Client: What is the target, and where does the antibody sit on it?

Consultant: It is a domain of dynamin-2, a GTPase involved in membrane fission. The modelled site spans strands, neighbouring loops and a helix, with both acidic and basic side chains.

Client: Here is the target sequence: GSSGSSGVIRRGWLTINNISLMKGGSKEYWFVLTAESLSWYKDEEEKEKKYMLPLDNLKIRDVEKGFMSNKHVFAIFNTEQRNVYKDLRQIELACDSQEDVDSWKASFLRAGV

And here is the starting Fv: VH: QVQLQQSRAELARPGASVKMSCKASGYTFTSYEMQWVKQRPGQALEWIGYIRPSTGKTKNNQKFKDKATLTADKSSSTAYMQLSSLTSDDSAVYYCARISDTRGYWGQGTTLTVSS VL: DIVLTQSPAILSVTPGDSVSLSCRASQSVGALLHWYQQRSHESPRLLITYADILASGIPSRFSGNGSGTDFTLNINSVETEDFGMYFCQQLDKFPYTFGGGTKLEIK

Predicted structure:
Amino acid sequence: GSSGSSGVIRRGWLTINNISLMKGGSKEYWFVLTAESLSWYKDEEEKEKKYMLPLDNLKIRDVEKGFMSNKHVFAIFNTEQRNVYKDLRQIELACDSQEDVDSWKASFLRAGV
Amino acid sequence: QVQLQQSRAELARPGASVKMSCKASGYTFTSYEMQWVKQRPGQALEWIGYIRPSTGKTKNNQKFKDKATLTADKSSSTAYMQLSSLTSDDSAVYYCARISDTRGYWGQGTTLTVSS
Amino acid sequence: DIVLTQSPAILSVTPGDSVSLSCRASQSVGALLHWYQQRSHESPRLLITYADILASGIPSRFSGNGSGTDFTLNINSVETEDFGMYFCQQLDKFPYTFGGGTKLEIK
Repeated sequence: GSSGSSGVIRRGWLTINNISLMKGGSKEYWFVLTAESLSWYKDEEEKEKKYMLPLDNLKIRDVEKGFMSNKHVFAIFNTEQRNVYKDLRQIELACDSQEDVDSWKASFLRAGV
Repeated sequence: QVQLQQSRAELARPGASVKMSCKASGYTFTSYEMQWVKQRPGQALEWIGYIRPSTGKTKNNQKFKDKATLTADKSSSTAYMQLSSLTSDDSAVYYCARISDTRGYWGQGTTLTVSS
Repeated sequence: DIVLTQSPAILSVTPGDSVSLSCRASQSVGALLHWYQQRSHESPRLLITYADILASGIPSRFSGNGSGTDFTLNINSVETEDFGMYFCQQLDKFPYTFGGGTKLEIK
């Protein structure tokens, strides 16, 4: 099949705050949201995909700011208490402001999350 | 208080080159792309391209490939655009902008007049 | 290049009227479309991001909807400060093109 038109709802940089449950850590990725999935890449060139998370049975919740951080955090989790990414029950996504968090939440709502 | 302060208006002759600047403050300059936009009087906006200051990498509208050169100086938090081989069609207001998220920050514009 | 066609080119209204401005893309851009206002002699002002998300500081009388190729900016009860130019911009594929604009003017 030929490539279709884009169905991208939103793109942007986000930091995964809990990259490893055992070791902790965080890493910034380029995220791409469609109605079917959330994917993230090394950078905005979108040439090196790191993961594609299907959106089925996912929801968003707030996370209290930790670590004396100036980052604002929300989480994606599976409503059936399954891991969403590797051994993680949730992926914690950090933004520079609460306005950015609220904007991302609106985009996820558009995607059915 | 994000601010994008652009350089003063330019008057140039056909065939010349000009280099205009956009100094950023109030945010981490290297964390965001800086976009450049052209607007001729009474007309629509035209996207020229952007630069990622952390790497110097650019994306340019093909229309401006041989016209506009985008650079950035991390130490001064300043983005630059050089326009070459000027013609009267280059007479316009040029804006720098950080417009890739929920907040849009625009410089005040630099007016270029190309007159023989 | 993705062409954005805005209509109408000029919209003459009385303060208090509610209006809708159209932006149509030549191919789907998903929800990657922003709306801007530009008053006379001013820099553009971001109104709506990602088709329907109100930018920070923008009054709630502004709203957007649409996806794919057809997008609408709505102004509920136009105020005198709303007169000026309105542009859409797609951010899906390079070059990140703008529409030709709609001029909102007093009747």

Consultant: Heavy and light chain residues take the prefixes H: and L:, and target residues take none. Numbering is sequential along each chain. All structures and outcomes here come from computation, not experiment. Each mutant is compared with the template, the best design so far.

Client: What happens with H:R52E and H:K59H together?

Consultant: H:Arg52 forms a salt bridge with Glu44, and H:Lys59 with Glu45. The pair brings a large predicted loss, with no reliable pose. Removing positive charge and adding an acid beside this acidic loop probably causes repulsion, though the two effects cannot be separated.

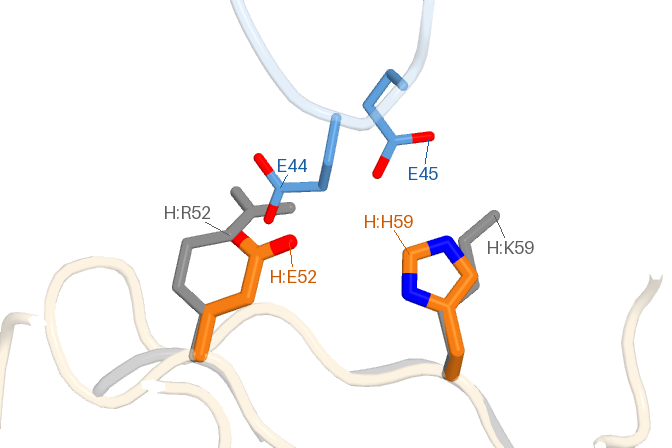
H:R52E and H:K59H laid onto the template's pose near Glu44 and Glu45, with old side chains gray, new ones orange and target residues blue. Each close-up shows one of several predicted models, with close polar atoms joined by dashes; the text follows the consensus of the predictions, so the two can differ.

Client: And L:L32E?

Consultant: L:Leu32 rests against Val8, Arg10 and Arg11. This mutant is far less likely to bind, by the model, which cannot place it with confidence. Despite the nearby arginines, the position seems to need nonpolar packing, presumably against valine and the arginines' hydrocarbon stems.

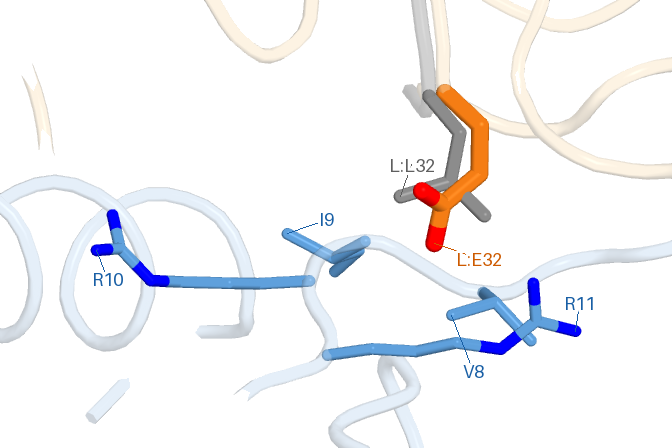
L:L32E laid onto the template's pose beside Val8, Ile9, Arg10 and Arg11.

Client: How about H:P53F with L:A31M?

Consultant: H:Pro53 has no lasting target contact. L:Ala31 lies against Ile9 and Arg110 and makes a backbone hydrogen bond with Val8. The combination is predicted to improve binding and becomes the template. L:Met31 keeps those contacts, while H:Phe53 stays off the target. H:Tyr50 gains a hydrogen bond to Glu44, and L:Gly66 loses one to Arg110. Methionine may fill the space better, but neither substitution can be credited alone.

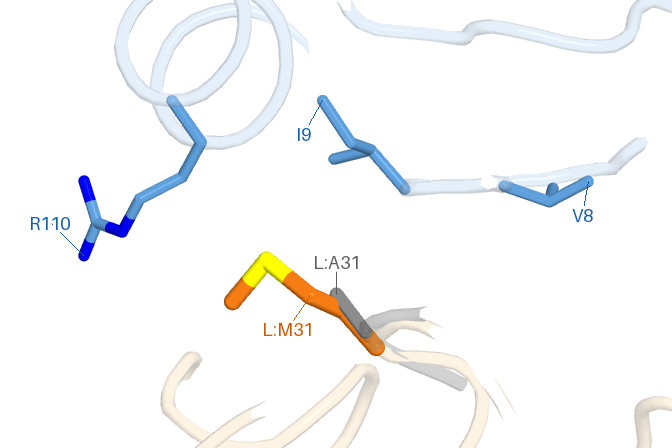
L:A31M with Val8, Ile9 and Arg110.

Client: What does H:S100R do?

Consultant: H:Ser100 makes no consistent contact with the target. The substitution is expected to enhance affinity, so it joins the template. H:Arg100 lies against Trp13 and forms a salt bridge with Glu28, while H:Asp101 gains contact with Asp100 and a hydrogen bond to Trp104. Arginine's reach and flat, charged tip probably suit an aromatic ring next to an acid.

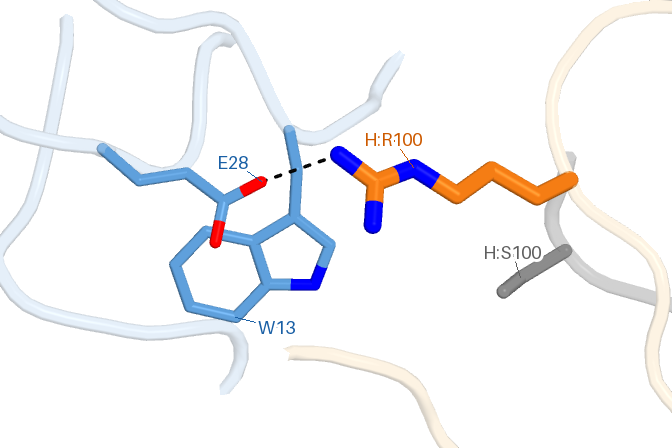
H:S100R with Trp13 and Glu28.

Client: Suppose we combine H:Y50H and L:M31I?

Consultant: H:Tyr50 touches and hydrogen-bonds to Glu44, and L:Met31 meets Val8, Ile9 and Arg110. The result is a much poorer predicted binder, without a dependable pose. Histidine may be too short to reach Glu44, or branched isoleucine may crowd the backbone pairing with Val8.

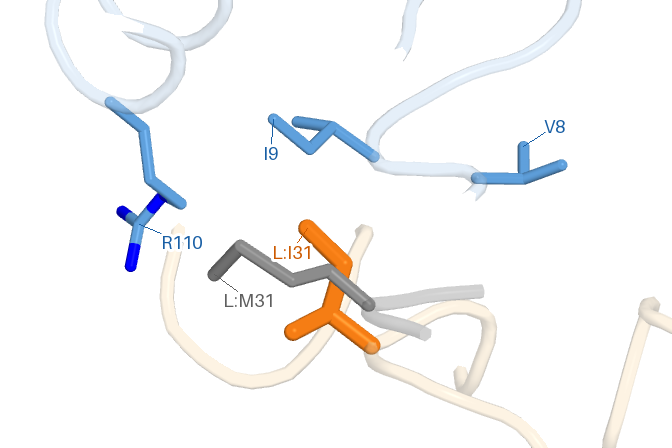
L:M31I with Val8, Ile9 and Arg110.

Client: What about H:F29Y plus H:R52I?

Consultant: H:Phe29 only grazes Asp96. In the current template, H:Arg52 lies against Trp13 and pairs with Glu28. These substitutions are predicted to impair binding. H:Tyr29 gains packing and a hydrogen bond with Asp96, but H:Ile52 just rests on Glu44. H:Glu33 loses its hydrogen bond to Trp13, and H:Tyr50 loses hold of Glu44. Losing the arginine plausibly outweighs what the tyrosine adds.

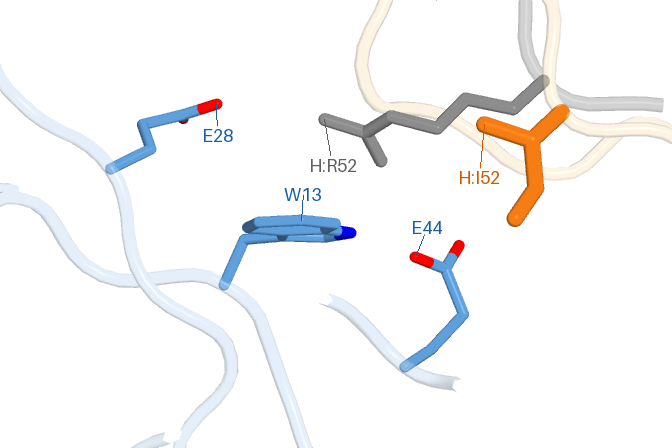
H:R52I with Trp13, Glu28 and Glu44.

Client: How do L:S28N and L:A55K fare together?

Consultant: L:Ser28 now has no stable contact, and L:Ala55 brushes Glu99. Predicted binding is essentially unchanged, so the template stays. L:Asn28 skims Ser6 and Gly7. L:Lys55 forms a salt bridge with Glu99, and H:Lys59 with Glu45, but H:Asp101 loses its packing against Asp100. The gains may be offset, or too exposed to water to matter.

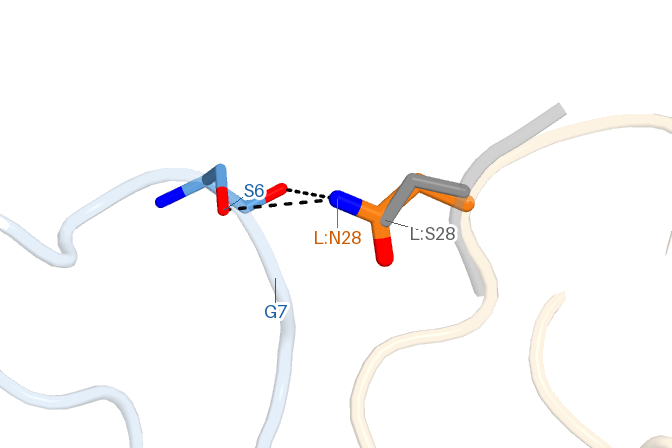
L:S28N with Ser6 and Gly7.

Client: And H:R100H?

Consultant: H:Arg100 engages Trp13 and Glu28. Replacing it is expected to reduce affinity. H:His100 only brushes Asp96 and Asp100, and the hydrogen bond from H:Asp101 to Trp104 disappears. Shorter and mostly neutral, histidine apparently supplies neither the reach nor the charge.

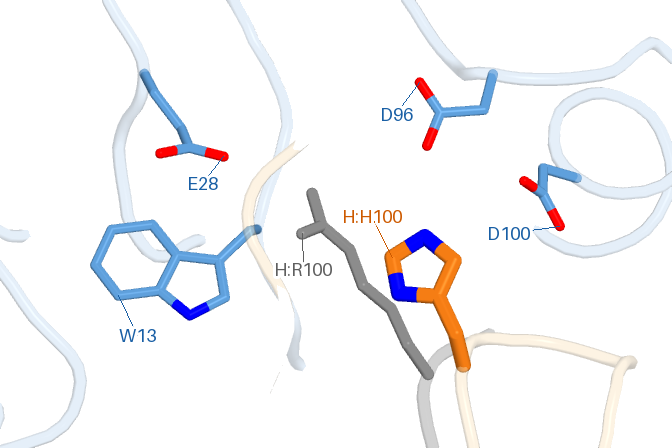
H:R100H with Trp13, Glu28, Asp96 and Asp100.

Client: What comes of H:K57R?

Consultant: H:Lys57 forms a salt bridge with Asp43. The model finds the mutant about as likely to bind, and it is not adopted. H:Arg57 pairs with Asp43 and Glu44, and H:Lys59 with Glu45, while H:Arg103 loses its bridge to Asp100. Either positive side chain seems to serve beside this loop.

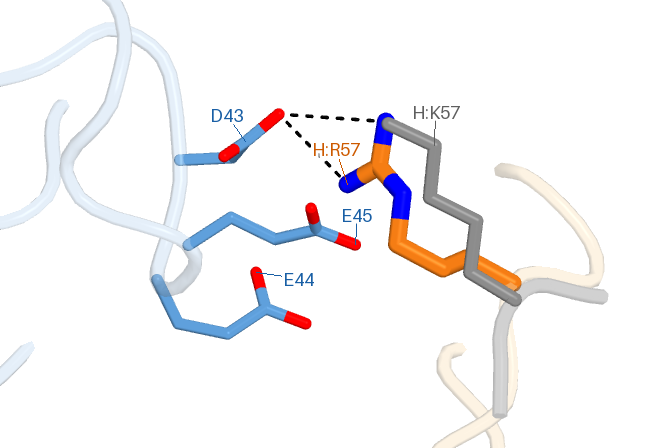
H:K57R with Asp43, Glu44 and Glu45.

Client: Take H:S31T with H:R100Y.

Consultant: H:Ser31 hydrogen-bonds to Glu28, which H:Arg100 also holds while lying against Trp13. Here the predicted loss is large. H:Tyr100 still meets Trp13 but cannot form the salt bridge, and H:Thr31 hardly reaches Glu28. A new hydrogen bond from L:Lys93 to the Ser2 backbone does not compensate. Weakening the hold on Glu28 from both positions is the likely cause.

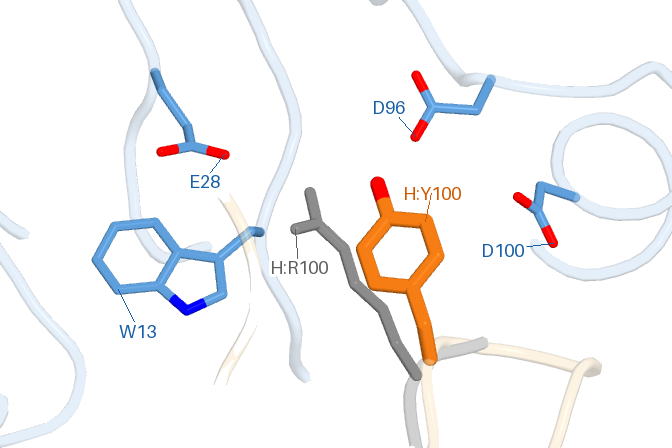
H:R100Y with Trp13, Glu28, Asp96 and Asp100.

Client: What does L:S28N do alone?

Consultant: L:Ser28 has no persistent partner on the target, and the substitution leaves predicted binding about level. L:Asn28 makes only glancing contact with the glycine- and serine-rich N-terminus, which is probably too flexible to offer a grip. The template keeps serine.

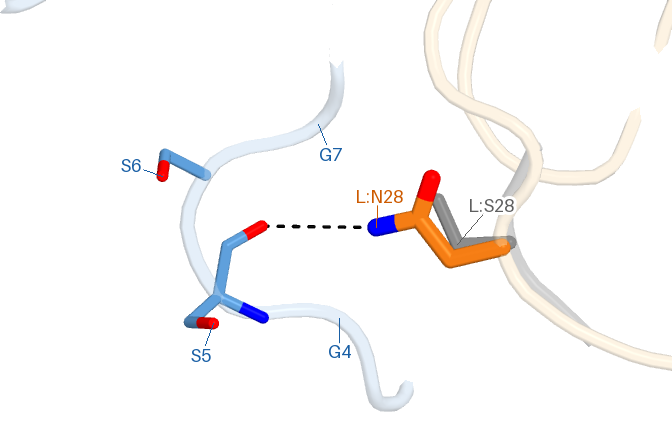
L:S28N with Gly4, Ser5, Ser6 and Gly7.

Client: And H:S31Y with L:Y96F?

Consultant: H:Ser31 hydrogen-bonds to Glu28, and L:Tyr96 just brushes Arg11. There is no appreciable predicted gain or loss, and neither is kept. H:Tyr31 only grazes Glu28, and L:Phe96 has no regular contact. The serine's bond thus looks dispensable, which suggests that losing H:Arg100 matters more in the H:S31T and H:R100Y mutant.

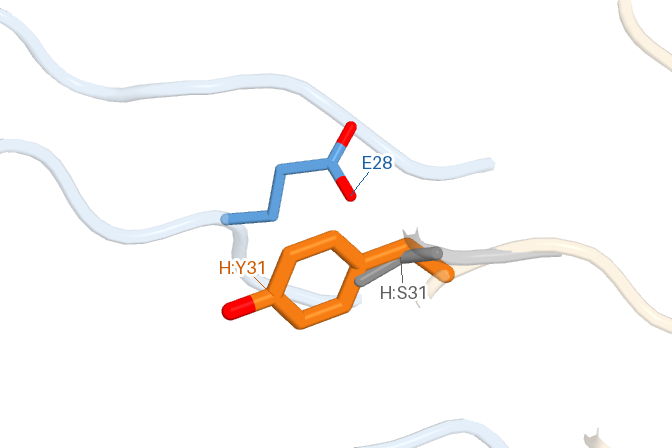
H:S31Y with Glu28.

Client: How about H:D101L and L:I53F?

Consultant: H:Asp101 forms a salt bridge with Arg10 and a hydrogen bond to Trp104, though it presses against the like-charged Asp100. L:Ile53 rests on Ser103 and Ala106 in the helix. The pair is predicted to impair binding severely, and no trustworthy pose emerges. Leucine removes the repulsion but cannot make those polar bonds, and phenylalanine may be too bulky for the helix face.

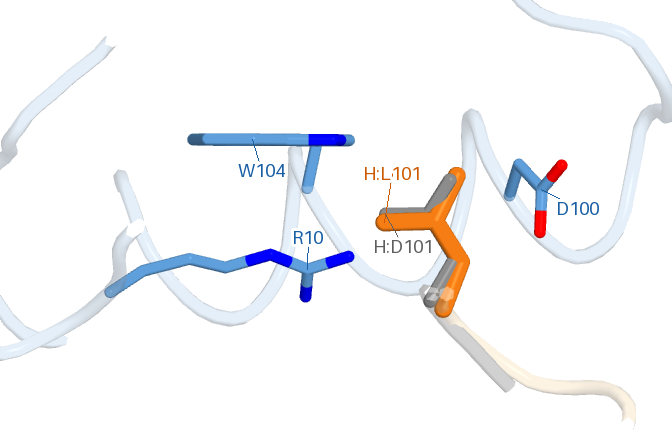
H:D101L with Arg10, Asp100 and Trp104.

Client: What happens with H:E33K?

Consultant: H:Glu33 hydrogen-bonds to Trp13 and sits near Glu44, another acid. The mutant is a poorer predicted binder. H:Lys33 scarcely meets Glu44, H:Tyr50 loses its contacts there, and H:Asp101 slips off Asp100. Lysine cannot accept a hydrogen bond from the tryptophan ring, which probably costs more than relieving the repulsion gains.

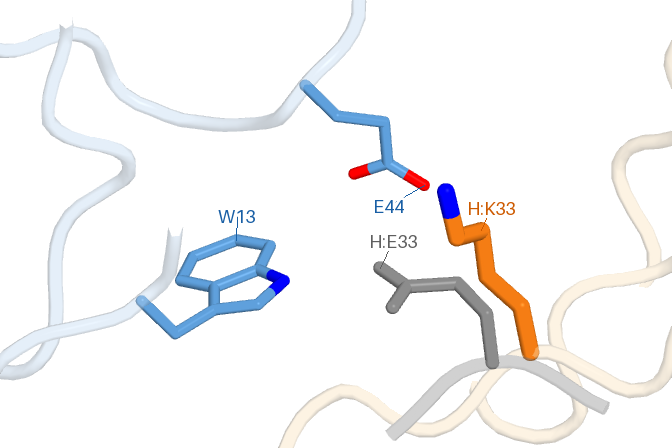
H:E33K with Trp13 and Glu44.

Client: And H:D101F with L:G30R?

Consultant: H:Asp101 bonds to Arg10 and Trp104, while L:Gly30 lightly touches Gly7 and Val8. This is expected to reduce affinity sharply, and the pose becomes uncertain. Both nonpolar replacements of H:Asp101 accompany large predicted losses, suggesting that its polar bonds matter. Each comes with another substitution, however, and here arginine could crowd the space beside Val8.

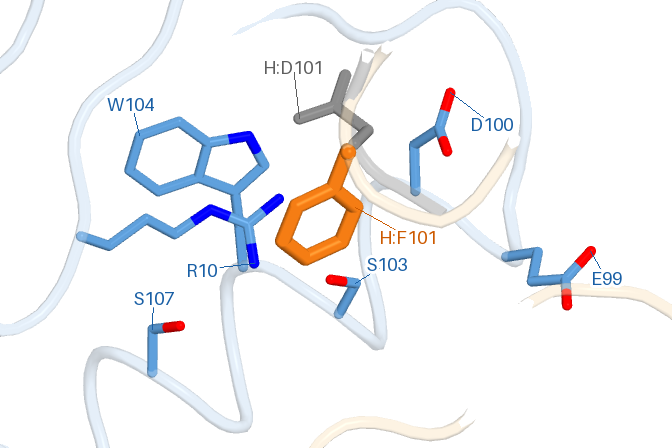
H:D101F laid onto the template's pose near Arg10, Glu99, Asp100, Ser103, Trp104 and Ser107.

Client: Which design comes out best overall?

Consultant: The template carrying H:P53F, L:A31M and H:S100R. It shows a large predicted gain over the start, with a confidently modelled interface.

Its sequence is: VH: QVQLQQSRAELARPGASVKMSCKASGYTFTSYEMQWVKQRPGQALEWIGYIRFSTGKTKNNQKFKDKATLTADKSSSTAYMQLSSLTSDDSAVYYCARIRDTRGYWGQGTTLTVSS VL: DIVLTQSPAILSVTPGDSVSLSCRASQSVGMLLHWYQQRSHESPRLLITYADILASGIPSRFSGNGSGTDFTLNINSVETEDFGMYFCQQLDKFPYTFGGGTKLEIK

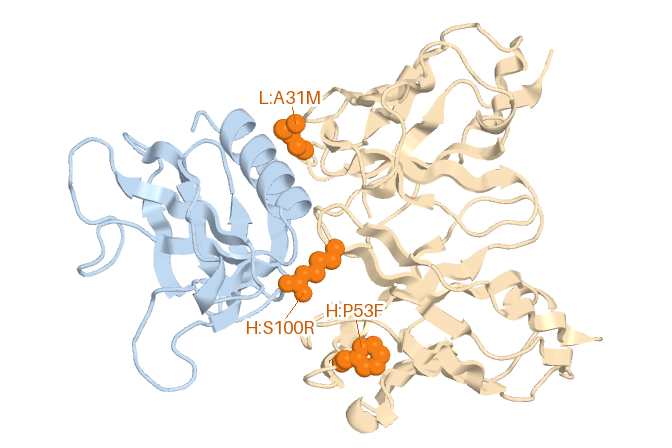
The whole final complex, with the target pale blue, the binder pale orange and side chains that differ from the start as orange spheres.

Client: So what does this target want from a binder?

Consultant: The predictions favor long, positive side chains over Trp13 and Glu28, most clearly H:Arg100 and probably H:Arg52. They also favor acids that accept hydrogen bonds from tryptophans: H:Glu33 at Trp13 and, less certainly, H:Asp101 at Trp104, where it also pairs with Arg10. Near the acidic loop, H:Tyr50 holds Glu44, and lysine or arginine serves at H:57.

On the light chain, they favor nonpolar packing from L:Leu32, and probably L:Met31, along the stretch from Val8 to Arg11, with L:Ile53 against the helix. Salt bridges from H:Arg103 to Glu99 and Asp100, L:Asp52 to Arg110 and L:Asp92 to Arg11 also feature, though no mutant tests those residues.

The predictions argue against putting an acid at L:32, giving up the arginines over Trp13, or removing either of those heavy chain acids merely because a like charge is near. Extra contacts at the edge, with the N-terminus or the acidic loop, bring no predicted gain in these mutants.